Designing a helical minibinder against a DeoR family regulator

A tyrosine in a loop, lying beside a helix that shows an alanine, a cysteine and several glutamines, is the landmark of this site. The target is a DeoR family transcriptional regulator from the Klebsiella/Raoultella group, possibly just one domain of it, and the binder is a 90-residue minibinder with four helices. All structures here are computed, so every effect on binding is a prediction rather than a measurement.

Target sequence: MLDYAAFPKQRQALICQILQENGRVVCAELASRLNVSEHTIRRDLHELSREGYCKKVYGGAVMTLPEAGGL

Starting binder: SIVEALRRLVRTLKRLKPKAPLRYRVHMRLTIEWVEELLRKIARGESVSEEELMLAYEVGRRLVRHYRRYARRVAQGASEEEAAAEAVQQ

Backbone model:
Amino acid sequence: MLDYAAFPKQRQALICQILQENGRVVCAELASRLNVSEHTIRRDLHELSREGYCKKVYGGAVMTLPEAGGL
Amino acid sequence: SIVEALRRLVRTLKRLKPKAPLRYRVHMRLTIEWVEELLRKIARGESVSEEELMLAYEVGRRLVRHYRRYARRVAQGASEEEAAAEAVQQ
Repeated sequence: MLDYAAFPKQRQALICQILQENGRVVCAELASRLNVSEHTIRRDLHELSREGYCKKVYGGAVMTLPEAGGL
Repeated sequence: SIVEALRRLVRTLKRLKPKAPLRYRVHMRLTIEWVEELLRKIARGESVSEEELMLAYEVGRRLVRHYRRYARRVAQGASEEEAAAEAVQQ
């Protein structure tokens, strides 16, 4: 049984896979797909953004572009 | 067995991760942590569904495949953005 609310690393790994493949995610769509609150998704995207994996935008996130000039 | 496959996957991800750029490194870390938790549950005799084991394996296997395609394209002169986009198309 998969309980995405109880296992943040599993959920965040799946969010990373979706971001990698689609380039972007929408909080409402992720919340529905993973059966968790939008607040939970926003918290996950905040954590991923703090690690530099994605950039938060209104309603979701986009993959961080490769570093221009080597950053 | 799926357990042996997951152990091998973790070893592979741990070997690749230090060389990987951020776009792959965070995803690799999260996947390693997930799979290691599943393996610890199994070692403790706790129940882990076959569905979750197979999902973790599929996520990890795709990640390795995508990173290797990415790395190959970068070595051939592609930009990181091009290589990343191409890595997930197949």

Binder helix 2 runs across the site. Its V26 and H27 meet that tyrosine, target Y53, while L30 and W34 cover target A13. Binder R29 and E33 form salt bridges with target E51 and K9 respectively, and helices 3 and 4 add contacts around target L2, Q20, E21 and P66. Each mutant is built from and compared with the reference, meaning the best design so far, and its substitutions carry forward only if it becomes the new reference.

Once E80L is made, the predicted interaction with the target is about the same. On binder helix 4, the glutamate only grazes target P66, whereas leucine rests against it, and binder R23 gains a hydrogen bond to the backbone of target T64. These added contacts bring no clear benefit.

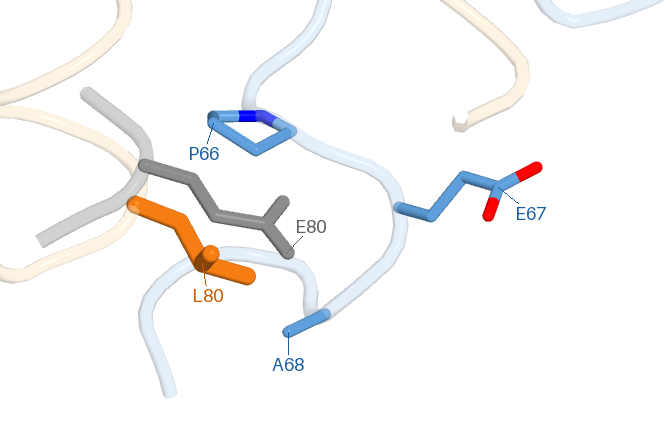
E80L near target P66, E67 and A68, with the old side chain gray, the new one orange and target residues blue. Throughout, dashed lines are the polar contacts of just the one model drawn; the text follows the consensus of the predictions, so the two can differ.

The predicted outcome of Y24N is a loss of binding. On helix 2, the tyrosine lies against target Q20 and hydrogen bonds to it. Asparagine can also hydrogen bond but probably lacks the reach and surface, and the mutant has no reliable placement on the target.

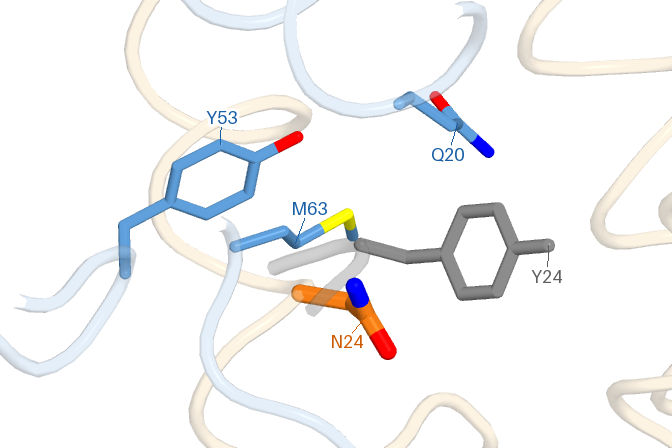
Y24N with target Q20, Y53 and M63.

Following H27I, W34I, E52D and E81Y, the complex shows greatly impaired binding in the model. The original residues touch, in order, the target's A13/Y53 patch, Q10 and A13, L2 and Q10, and P66. No dependable pose remains, and with three helices altered, no one substitution can be blamed.

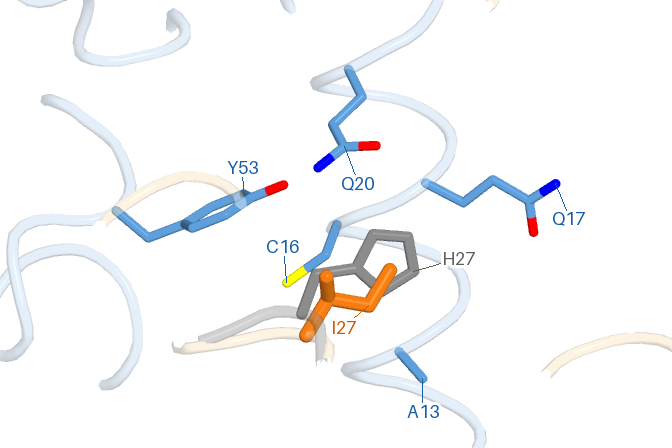
H27I with target A13, C16, Q17, Q20 and Y53.

Relative to the reference, L30D is predicted to bind far worse. This leucine sits midway along helix 2, against target Q12 and A13. The mutant's pose is uncertain, but a likely cost is stripping water from a carboxylate to put it where a hydrocarbon lay.

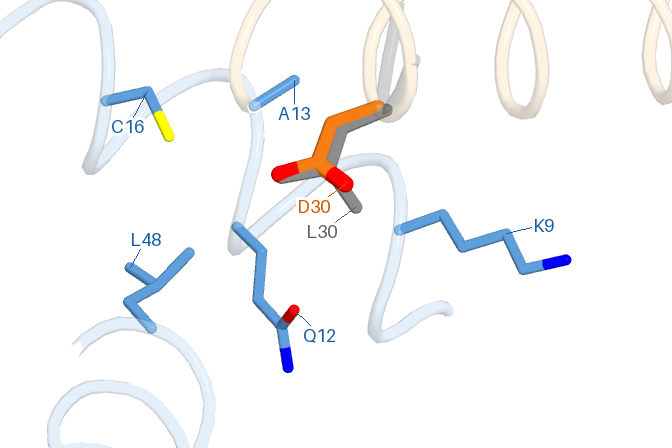
L30D laid onto the earlier design's pose, with target K9, Q12, A13, C16 and L48.

The E80Q mutant is computed to be neither a stronger nor a weaker binder. The amide gives up the glancing touch on target P66 and finds no lasting partner. With glutamate, leucine and glutamine all comparable, binder position 80 looks tolerant.

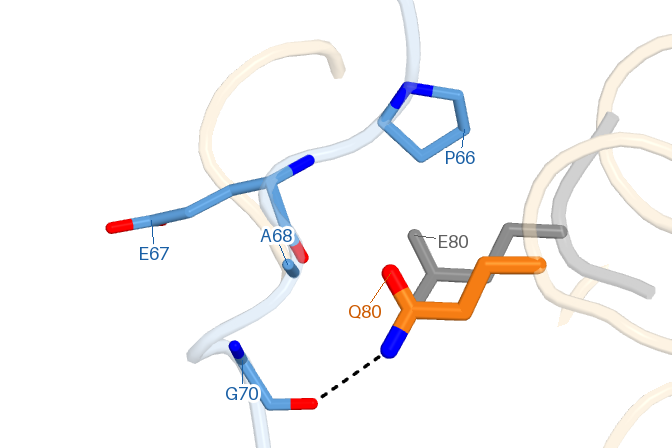
E80Q with target P66, E67, A68 and G70.

Once W34L is made, the modelled interaction is severely undermined. Tryptophan spreads from helix 2 over target Q10 and A13, while the leucine mutant cannot be placed with confidence. Being hydrophobic seems insufficient here, and the broad indole ring probably matters.

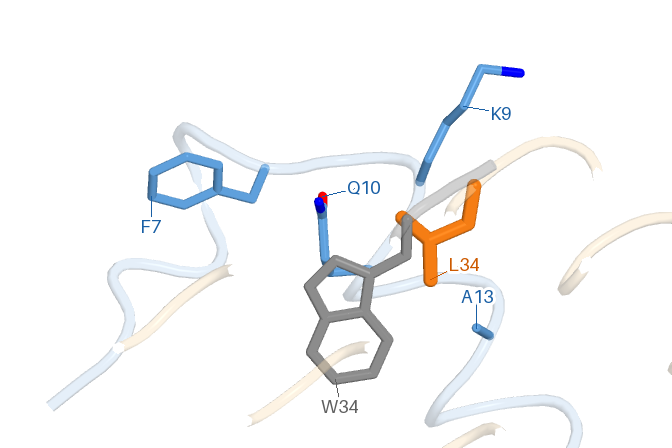
W34L with target F7, K9, Q10 and A13.

For H27F, the predicted outcome is improved engagement. Histidine contacts target A13, C16, Q17 and Y53 and hydrogen bonds to the A13 backbone. Phenylalanine gives up that bond, keeps those neighbours and also reaches target Q20. Nearby, binder H66 shifts from target E21 to Q20, and binder Y24 stops leaning on Q20. A slightly larger nonpolar ring plausibly suits the alanine, cysteine and tyrosine well enough to outweigh the lost bond. This mutant becomes the reference.

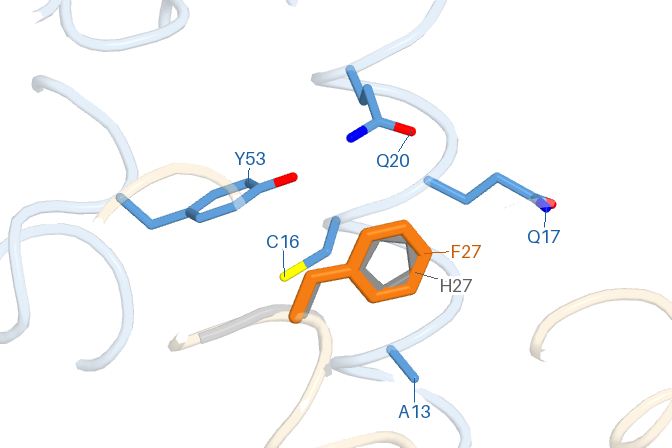
H27F with target A13, C16, Q17, Q20 and Y53.

Following R11E, R40E, K41I and V88T, predicted binding improves. On helix 4, valine lies against target Q20 and E21; threonine, similar in shape, keeps the E21 contact and hydrogen bonds to the Q20 backbone. Binder positions 11, on helix 1, and 40, on helix 2, have no stable target contact before or after, and position 41 loses a faint one with target F7. Binder E52 also loses its hydrogen bond to target Q10. The threonine's bond may help, but so may the more negative overall charge, and neither is tested alone. All four substitutions enter the reference.

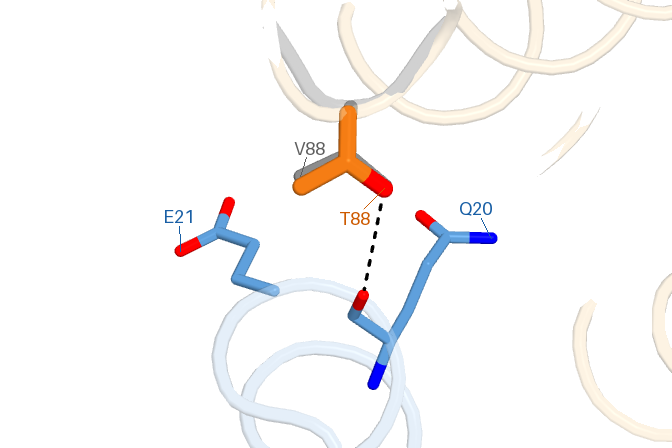
V88T with target Q20 and E21.

Against this reference, the combination of S49D, E52A, R62E and L63F is expected to bind far worse. Beforehand, binder S49 and E52 lie by target L2, binder L63 skims target Q20, and binder R62 pairs with target E21. Reversing that arginine's charge could create repulsion, but there is no trustworthy pose to confirm it.

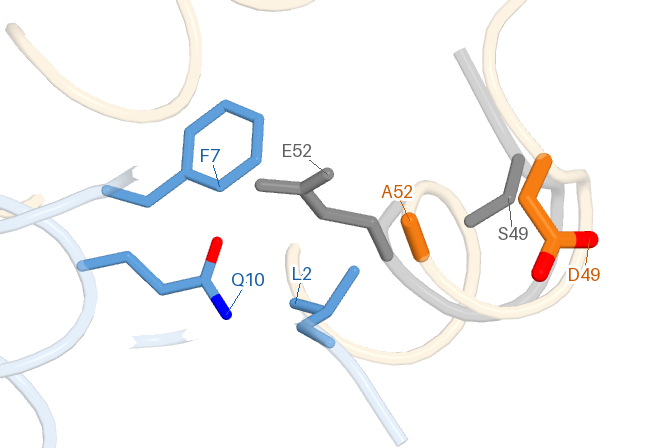
E52A and S49D with target L2, F7 and Q10.

The E37Q mutant is the weaker binder in the prediction. This helix 2 glutamate forms a salt bridge with target K9, whereas glutamine settles against target F7. The side chains are similar in size, so the missing charge is the likely cause. A new hydrogen bond from the backbone of binder L22 to target E67 does not compensate.

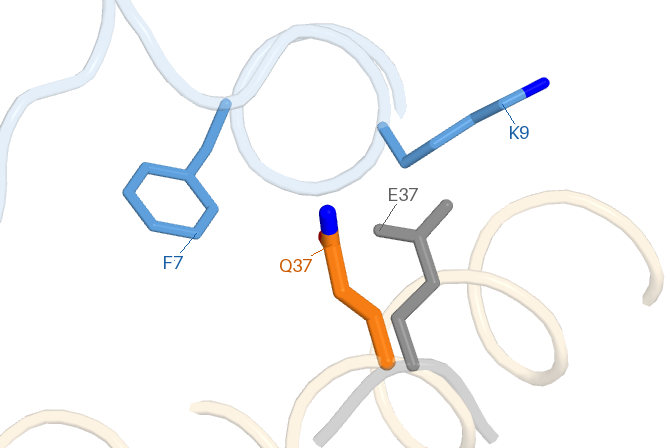
E37Q with target F7 and K9.

Once F27R, E52N, R61M and T88A are made, the computed interaction is weakened. Arginine keeps most of the phenylalanine's neighbours and hydrogen bonds to target Q20, but leaves target A13. Alanine drops the bond to the Q20 backbone, asparagine only brushes target L2 and Q10, and binder position 61 stays off the interface. Binder W34 also loses target A13, and binder R29 comes close to the like-charged target K9. Any of these could contribute.

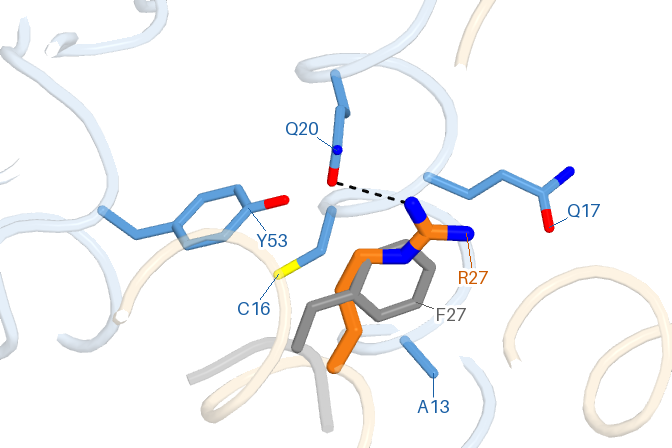
F27R with target A13, C16, Q17, Q20 and Y53.

The modelled outcome of W34Y is a large loss of binding. Tryptophan now spans target K9, Q10 and A13, while tyrosine holds only Q10, albeit with a hydrogen bond. As with leucine, the smaller side chain seems to leave too much of this helix uncovered.

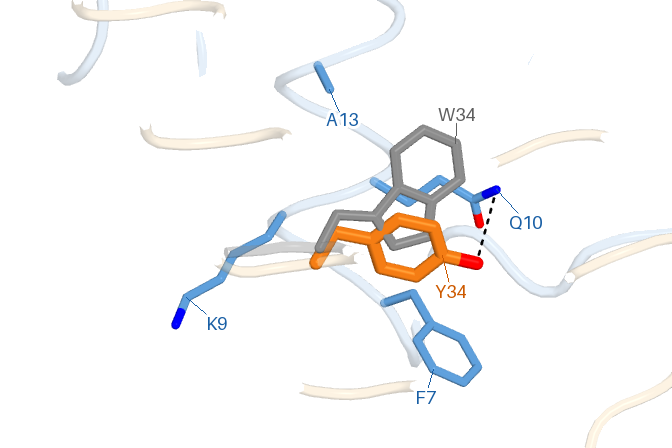
W34Y with target F7, K9, Q10 and A13.

Following S49D alone, the complex shows poorer predicted binding. In the loop before binder helix 3, serine and aspartate both make only marginal contact with target L2, so the contacts do not explain the result.

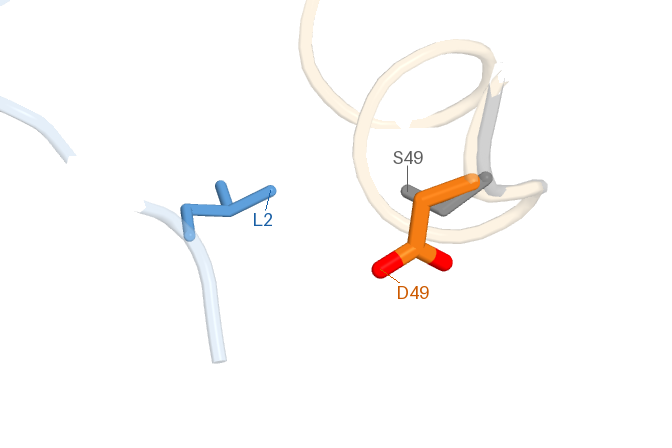
S49D with target L2.

Compared with the reference, F27Y is predicted to bind far worse. The phenyl ring sits among target A13, C16, Q17, Q20 and Y53, and adding one hydroxyl leaves no convincing pose. There may be no room for that oxygen at the tip of a rigid ring, or no partner for it once buried.

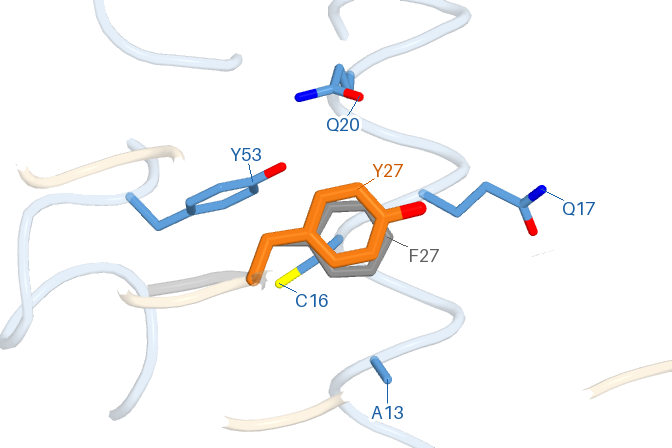
F27Y with target A13, C16, Q17, Q20 and Y53.

The H66R mutant comes out neither stronger nor weaker in the model. On helix 3, histidine's contact with target Q20 is traded for a salt bridge to target E21, and binder V59 meets target Q17. Binder R62 already pairs with E21, which may be why another arginine adds little.

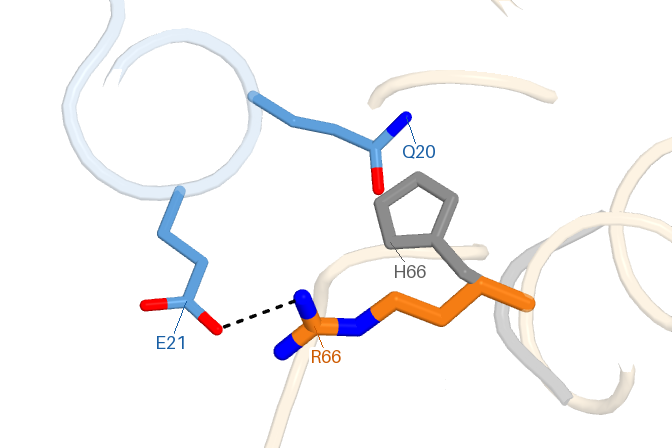
H66R with target Q20 and E21.

Once E51L, E52F, V59P and E80Y are made in the binder, the predicted interaction is preserved. Leucine lets go of target L2, phenylalanine lies against target L2 and Q10, proline keeps a light touch on target Q17, and tyrosine exchanges target P66 for L71. Binder I41 gains target F7, while binder W34 and L55 lose target A13 and L14 respectively. Gains and losses may cancel, so this does not show that a proline within helix 3 is harmless.

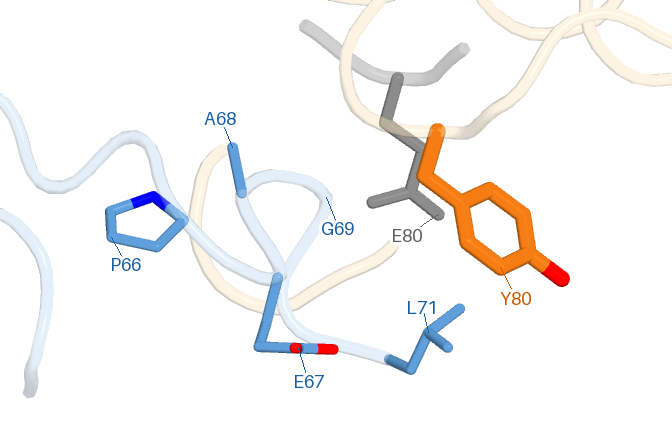
E80Y with target P66, E67, A68, G69 and L71.

For E52S, the computed outcome is a large improvement in binding. Near the start of helix 3, glutamate presses on target L2, whereas serine just skims target M1 and L2, and binder V59 gains contact with target Q17. A small neutral residue may relieve crowding or the cost of partly burying a charge. That is tentative, since the V59 contact also appears with H66R without benefit, and the other replacements at 52, including alanine, come only in mixed mutants. E52S joins the reference.

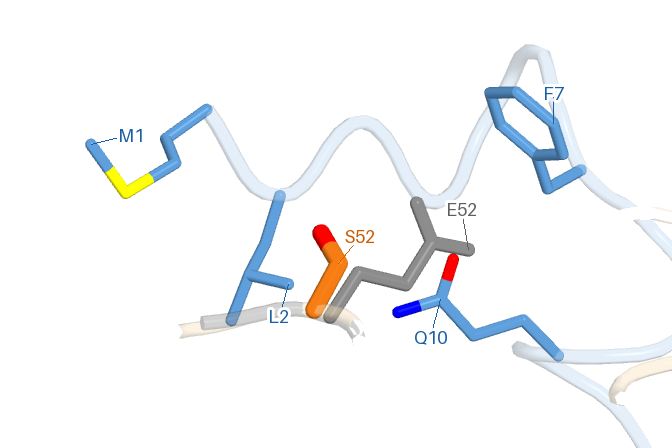
E52S with target M1, L2, F7 and Q10.

Following L22F, R29E, E51R and L55M in the binder, modelled binding is badly impaired. In the reference, binder L22 rests on target G52, binder E51 on target L2, and binder L55 on target L2 and L14. R29E replaces the salt bridge partner of target E51 with a like charge, making it a suspect, but the pose is unresolved and the effects cannot be separated.

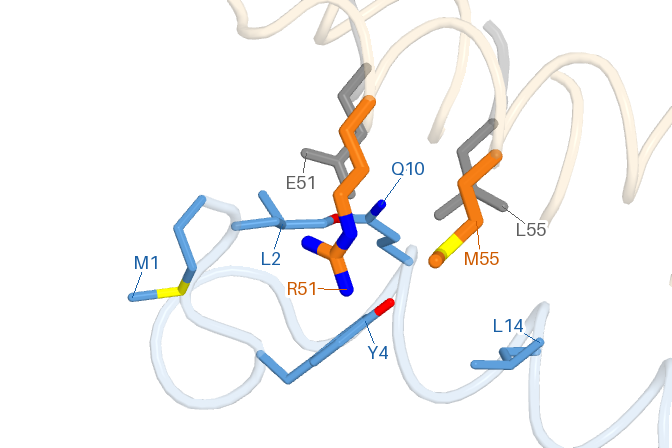
L55M and E51R with target M1, L2, Y4, Q10 and L14.

Relative to the reference, the mutant with W34Q, S49W, R62Q and E81W is expected to bind far worse. It removes the indole over target K9, Q10 and A13 and the salt bridge to target E21, and adds bulk where the binder only grazes target M1, L65 and P66. No firm pose emerges. The single substitutions at 34 suggest that losing that tryptophan could be enough.

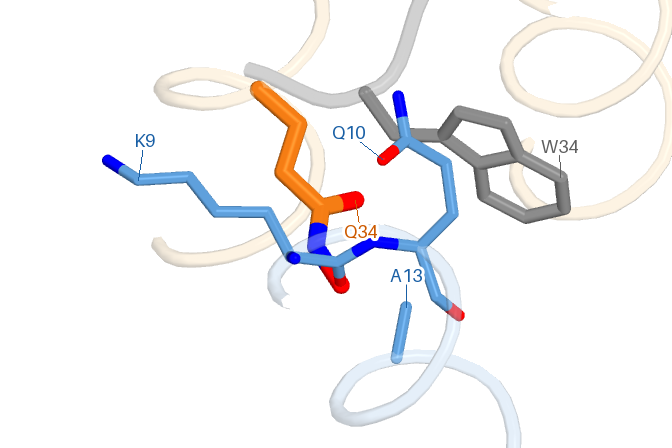
W34Q with target K9, Q10 and A13.

The best design overall carries R11E, H27F, R40E, K41I, E52S and V88T. It is predicted to bind far better than the start, with a confidently modelled interface.

Final binder: SIVEALRRLVETLKRLKPKAPLRYRVFMRLTIEWVEELLEIIARGESVSEESLMLAYEVGRRLVRHYRRYARRVAQGASEEEAAAEATQQ

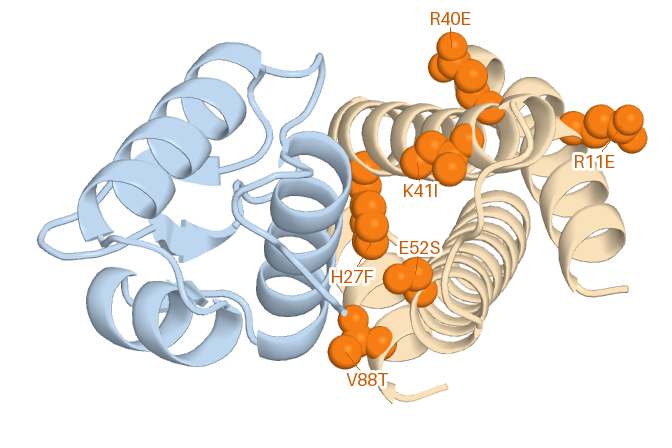
The whole final complex, with the target pale blue, the binder pale orange and side chains that differ from the start as orange spheres.

The predictions favor a nonpolar strip on binder helix 2 around target A13: phenylalanine at 27 reaching target C16 and Y53, leucine at 30, and tryptophan at 34 extending over target K9 and Q10. They strongly disfavor tyrosine at 27, aspartate at 30, and leucine or tyrosine at 34, so even a swap between aromatic residues is risky. At binder position 24, tyrosine is preferred to asparagine, at least in the starting design.

Around that strip, the favored designs keep complementary charges, with binder E33 and E37 by target K9, binder R29 by target E51, and binder R62 by target E21, although only E37 is tested alone. Near the target's N-terminus, the predictions favor a small neutral serine at binder position 52 and avoiding aspartate at 49. Binder positions 66 and 80 tolerate the changes tried, but an added salt bridge or nonpolar contact there brings no predicted gain.